# Designing a nanobody against FrpC

The target is the iron-regulated protein FrpC from *Celeribacter marinus*, possibly a single domain of it.

Target sequence: MAIFLVWELSDLTQVGSGFSVNTGATPELVHVVDEDAFLENTDSTQTLETAQTLNGSSYATNSAVFVEDSYVMRPAGGPTDGSQDFTIFLLHVGGDWVGAASTAPLVEGASYTYVGSANTNPSVAYADLHVCFQAGT

Starting nanobody, numbered sequentially along the chain: EVQLVESGGGLVQPGGSLRLSCTASGMTDNILDMGWYRQAPGNQRELAATIINDDPTFYADSVKGRFTISRDKNTVYLQMNSLKPEDTAVYYCHLLLFLRGGRLKRYWGQGTQVTVSS

In silico complex, binder last:
Amino acid sequence: MAIFLVWELSDLTQVGSGFSVNTGATPELVHVVDEDAFLENTDSTQTLETAQTLNGSSYATNSAVFVEDSYVMRPAGGPTDGSQDFTIFLLHVGGDWVGAASTAPLVEGASYTYVGSANTNPSVAYADLHVCFQAGT
Amino acid sequence: EVQLVESGGGLVQPGGSLRLSCTASGMTDNILDMGWYRQAPGNQRELAATIINDDPTFYADSVKGRFTISRDKNTVYLQMNSLKPEDTAVYYCHLLLFLRGGRLKRYWGQGTQVTVSS
């Protein structure tokens, strides 16, 4: 069983060459049952541990969970040497895009620039995904 | 309805060049990602080149310096130079739209064959 934060798509706004995290956005903890330690596109054993509401829709226990695309992100105006770059993973639940999991916390009101590739077959260790929410910073 | 129309594939000798084009139509929302993925027989589909929004371009390491992606409104072009046999694949136009209301939708073209052979 794995737990990680997801920033719902409805809490993200496209701006310029990136997105901003909407004021008041609160990420959701997503609970996944998986046979291995990796969140992947093709692993059919990745399912919701319990029913959850995500991105305005309800999903039952055992709904399929997977990631389809990944993007390398940079804080807007941040260093161009890659020292603050991190990765987000676009998440599907029950056949719908619901949000992004991330290797770093996304900050409410902050903006991020896309600087990396869109991968349609990503894989990420659950241990690398951000799981601790920090409000208001 | 969104449609992707691809052209420009074909057979070319090693060292040759091809230019692919893809025109997207029927959109009412913002393009997040538009570009080209490729799939060789027996392999997974992989990114070749993409433009995120209308600014950053990204290339797979295997094509950097040889391929150039560009976009003119709803048409994306892939100039492929110094082609190698390992570039042989079906090239798929890729479009990802960020829809209002916090939704994403992905579209693929029908694919165009590129064959690099002597």

All structures here are computed, and every verdict on binding comes from scoring those models rather than from measurement.

## The three CDRs and their target partners

The first candidate changes L to I at position 96 and R to K at position 106, both in the binder's CDR3. Predicted binding is much weaker. In the starting design, L96 only grazes the target, while R106 forms salt bridges with target E68 and D69 and rests against W97. The candidate has no reliable pose, so we cannot tell which mutation is responsible.

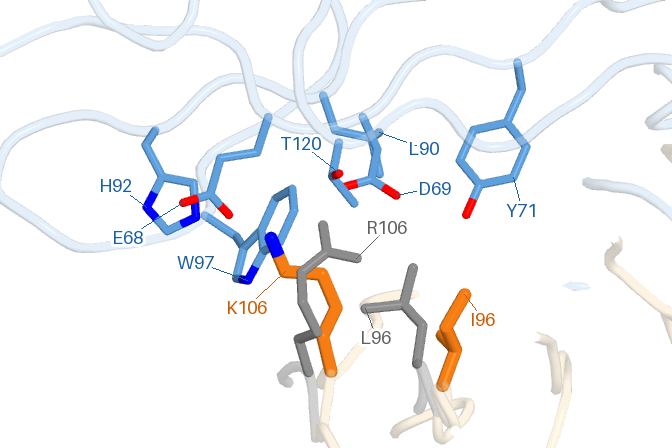
L to I at 96 and R to K at 106, overlaid on the earlier pose near target E68, D69 and W97, with old side chains gray, new ones orange and target residues blue. The close-ups each come from a single predicted structure, whose polar contacts are dashed; the discussion ignores those that don't recur across predictions.

In CDR2, we change D to I at position 55 and P to G at position 56. The pair is predicted to destabilize the complex severely. Binder D55 hydrogen-bonds to target S17, and P56 brushes target Y114. Isoleucine's side chain cannot make that bond, and glycine loosens a backbone that proline restrains. Either could explain why the model finds no dependable placement.

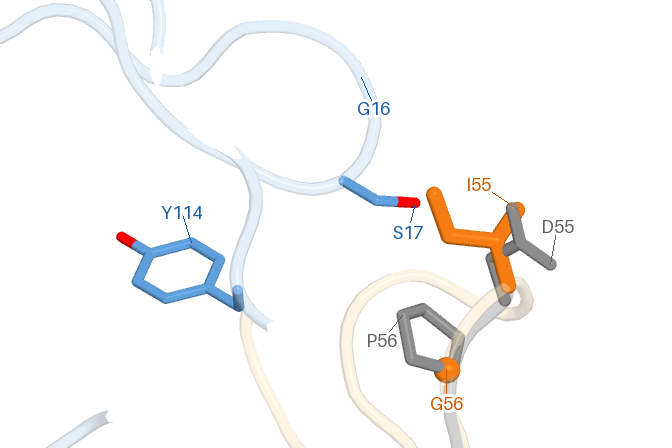
D to I at 55 and P to G at 56, overlaid on the earlier pose near target G16, S17 and Y114.

Changing F to Y at position 58, also in CDR2, is predicted to weaken binding. The original ring lies against target S117. Tyrosine adds only a hydroxyl, which may be hard to accommodate, but the resulting pose is too uncertain to show this.

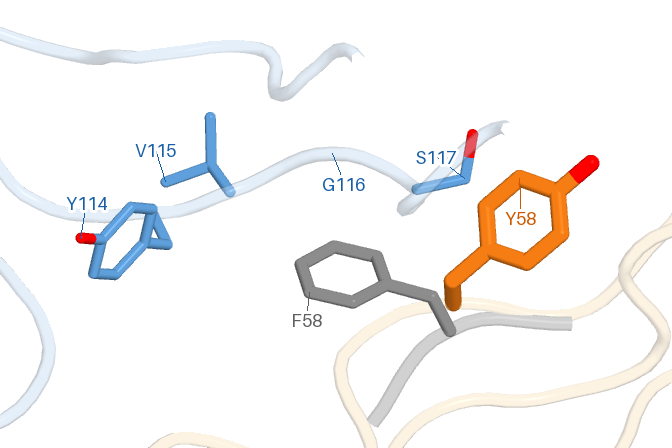
F to Y at 58, overlaid on the earlier pose beside target Y114 through S117.

With D to W at position 33 in CDR1, predicted binding is far weaker. Binder D33 sits near the like charge of target D69, but it also hydrogen-bonds to target Y71. Tryptophan removes the charge while adding considerable bulk, and no convincing pose emerges. Crowding and loss of the bond are both plausible causes.

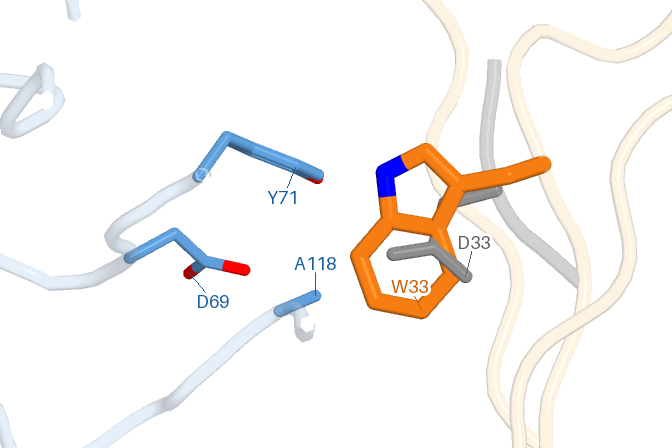
D to W at 33, overlaid on the earlier pose near target D69, Y71 and A118.

The next candidate combines N to G at position 53 in CDR2 with R to K at position 106. It is predicted to destabilize the complex. Binder N53 hydrogen-bonds to the backbone of target G16, whereas glycine only skims G16 and S17. K106 keeps the salt bridge to target D69 but loses E68 and W97. Binder D54 gains a backbone hydrogen bond to S17, and D33 no longer sits close to D69, but these apparently do not compensate.

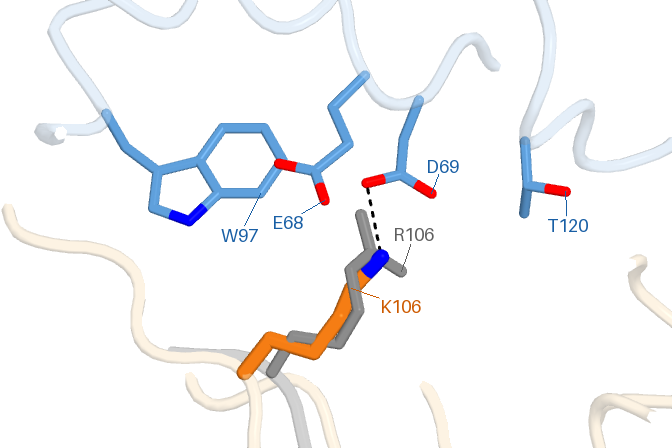
R to K at 106, with target E68, D69, W97 and T120.

## CDR2 along target S17 and Y114 to N119

Together, P to V at position 56 and F to H at position 58 leave predicted binding about the same. Valine packs against target V115 and G116, where proline merely brushed Y114. Histidine keeps the ring contact with target S117, hydrogen-bonds to its backbone and reaches A118 and N119. Additional contacts do not necessarily add up to a better design.

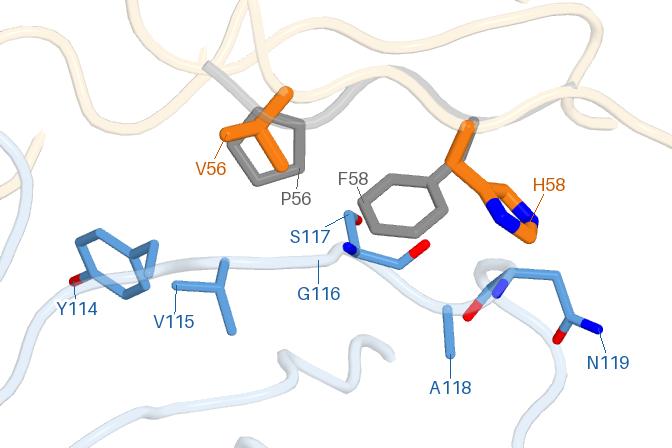
P to V at 56 and F to H at 58 near target Y114 through N119, with the old binder overlaid on the new pose.

Predicted binding is weaker with D to P at position 55. The hydrogen bond to target S17 disappears, and proline makes no consistent contact in its place. Both replacements tried here have nonpolar side chains, which suggests that this position needs a polar partner for the serine.

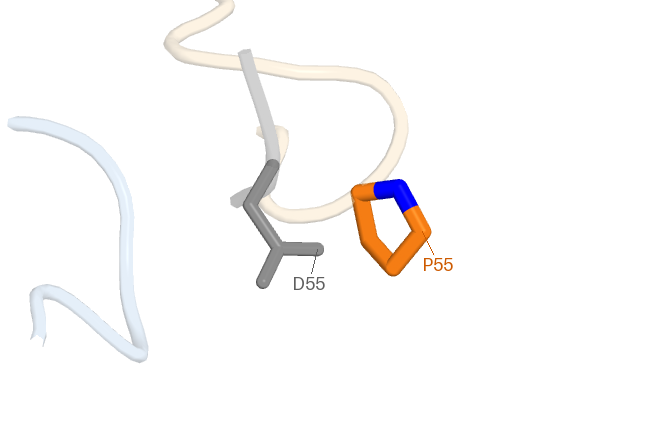
D to P at 55, with the old binder overlaid on the new pose and no target residue close enough to draw.

## The hydrophobic contacts and the neighboring loops

We now change I to M at position 52 and L to W at position 104. This candidate is predicted to weaken binding sharply. In CDR2, I52 packs against target Y71 and Y114; in CDR3, L104 nestles against target L9, L90 and W97. Methionine is more flexible and tryptophan much larger, so either might spoil the fit. With no trustworthy pose, their effects remain entangled.

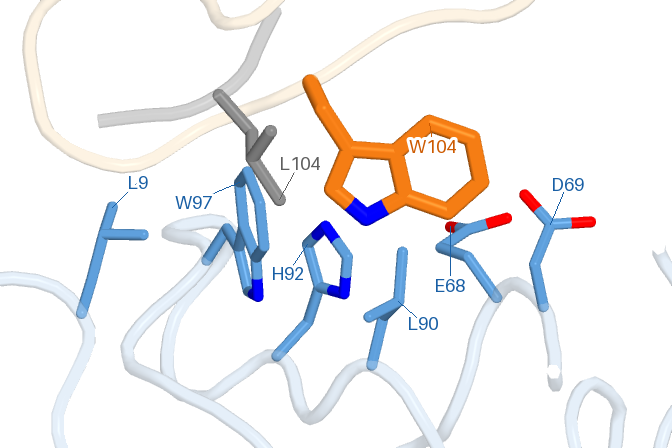
L to W at 104, near target L9, L90 and W97.

The mutation M to F at position 34 in CDR1 makes little difference to predicted binding. Neither side chain touches the target consistently. Elsewhere, binder N53 and D55 gain contacts along target G16 to G18, and D33 eases away from D69, while L104 loses target L90. These shifts may cancel, and the starting sequence remains the working design.

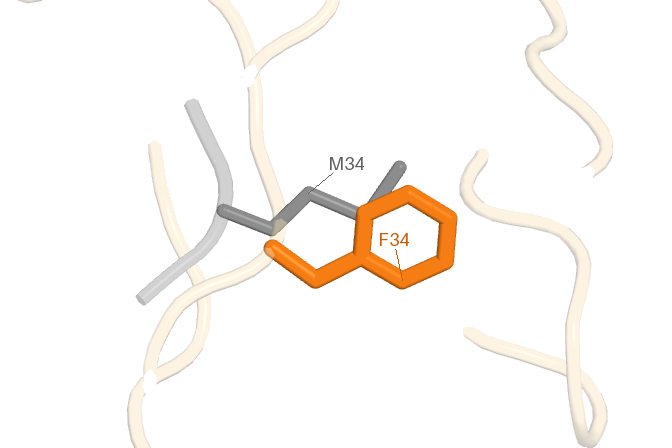
M to F at 34, with no target residue close enough to draw.

Pairing P to V at position 56 with F to W at position 98 is predicted to strengthen binding. Valine again trades a glancing contact with target Y114 for packing on V115 and G116. In CDR3, F98 lies on target T13 and Q14, while the larger tryptophan keeps Q14 and reaches L9 and L12. Covering these leucines plausibly helps, although neither mutation is tested alone. Both enter the working design.

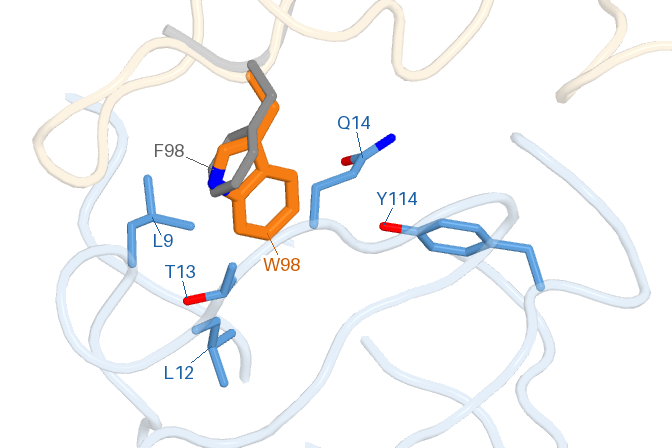
F to W at 98, with target L9, L12, T13, Q14 and Y114.

On this background, N to G at position 53 is predicted to stabilize the complex. Here N53 packs against target S17, while glycine lightly touches Q14, G16, S17 and Y114. Its neighbors take up contacts: binder D54 packs on G16, D55 hydrogen-bonds to S17, and W98 reaches target F19. The costs are W98's contact with L9, V56's with G116, and a hydrogen bond from framework Y37 to target T120. Glycine may let CDR2 settle more comfortably, and it joins the working design.

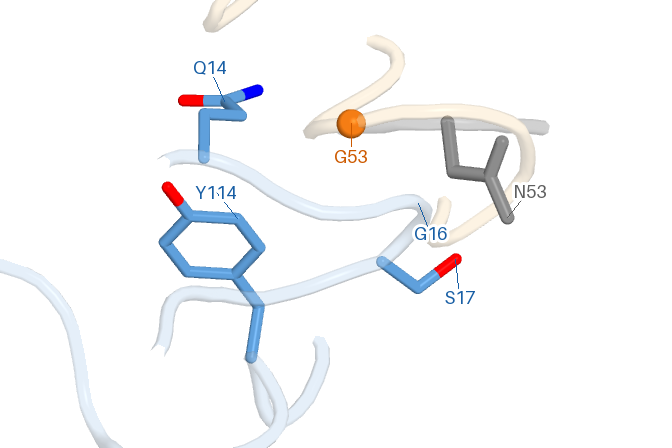
N to G at 53, with target Q14, G16, S17 and Y114.

## The region around target D69, Y71 and W97

Changing D to S at position 33 gives weaker predicted binding. Serine removes the like-charge pairing with target D69, but it only grazes Y71, without aspartate's hydrogen bond. Binder D54 also loses its packing on target G16. Since both a small and a large replacement fare worse, aspartate's fit against Y71 seems to outweigh any repulsion.

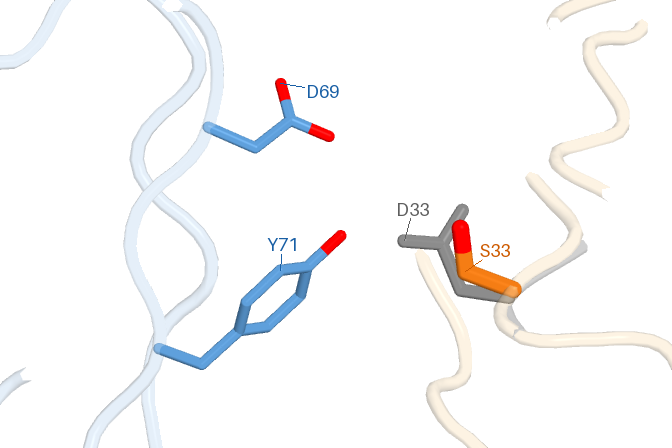
D to S at 33, beside target D69 and Y71.

On its own, R to K at position 106 is predicted to weaken binding. In the working design, arginine pairs with target D69 and packs on W97. Lysine keeps both and adds a salt bridge to E68, so the contacts do not explain the result. Arginine's flat guanidinium group may simply suit the aromatic ring better. The lysine may also be why the earlier pairing with G53 fared worse, although the backgrounds differ.

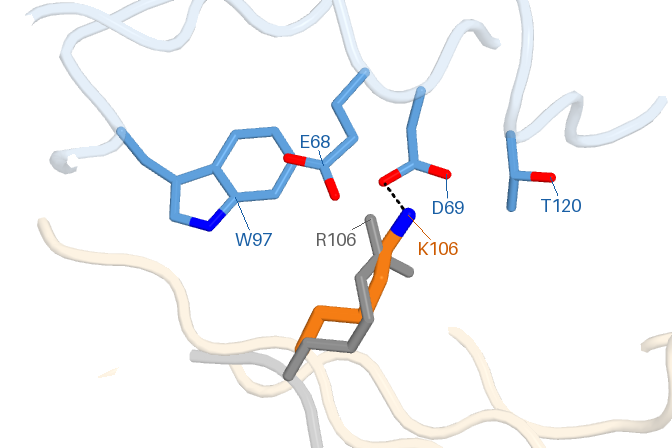
R to K at 106, near target E68, D69, W97 and T120.

The single mutation L to W at position 104 is predicted to destabilize the complex greatly. Leucine packs against target L9 and W97, whereas the tryptophan candidate yields no reliable pose. This site probably lacks room for an indole ring, which could also account for the earlier result alongside M52.

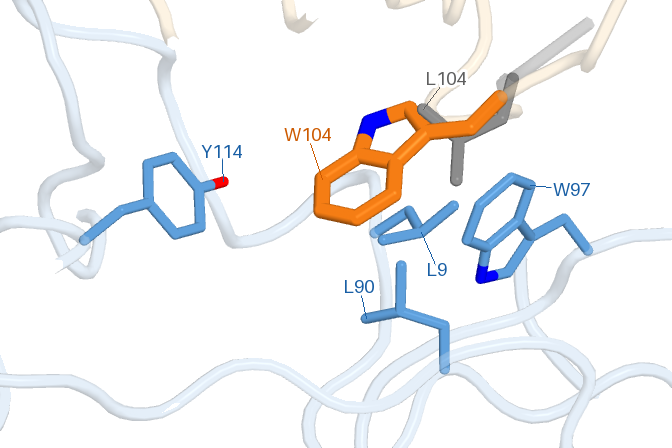
L to W at 104, with target L9, L90, W97 and Y114.

## CDR1 behind the contact surface

We return to M to F at position 34, now with G53, V56 and W98 present. Predicted binding is stronger. Position 34 still makes no consistent target contact, but binder D33 gains packing on target Y71, and the backbones of D54 and D55 hydrogen-bond to target S17. Phenylalanine may support these loops from within the nanobody. A mutation that is neutral in one background can thus help in another, and we keep it.

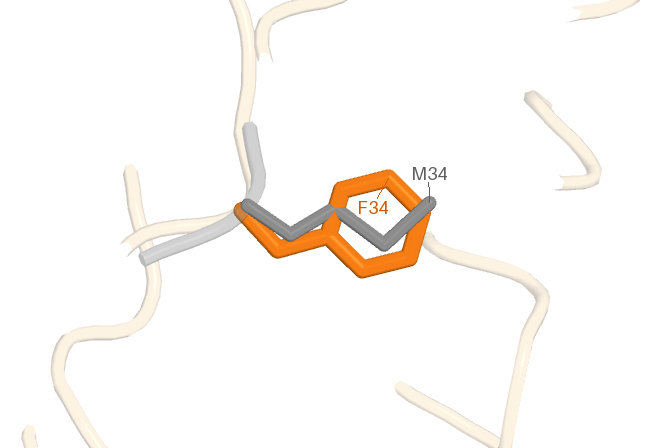
M to F at 34, with no target residue near enough to be shown.

## What the target asks of a binder

The best design overall carries F34, G53, V56 and W98. Its interface is modelled with confidence, and its predicted binding is far stronger than that of the starting nanobody.

Final sequence: EVQLVESGGGLVQPGGSLRLSCTASGMTDNILDFGWYRQAPGNQRELAATIIGDDVTFYADSVKGRFTISRDKNTVYLQMNSLKPEDTAVYYCHLLLWLRGGRLKRYWGQGTQVTVSS

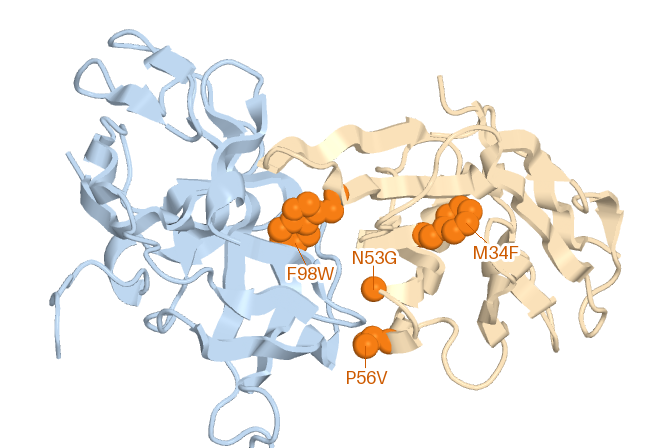
The final complex, with the target pale blue, the binder pale orange and side chains that differ from the start as orange spheres.

The predictions favor nonpolar side chains matched to the available space. Binder L32 and I52 cover target Y71 and Y114, V56 lies on Y114 and V115, and F58 on G116 and S117. W98 spreads across target L12, Q14 and F19, while L9 and W97 prefer leucine to tryptophan at binder position 104.

Among polar residues, they favor binder D33 for target Y71, D55 for S17, and R106 for E68, D69 and W97. Glycine at 53 and phenylalanine at 34 appear to help indirectly, in the company of the other retained mutations.

The models argue against tryptophan at 33 or 104, serine at 33, nonpolar residues at 55, and even the conservative choices of tyrosine at 58 and lysine at 106.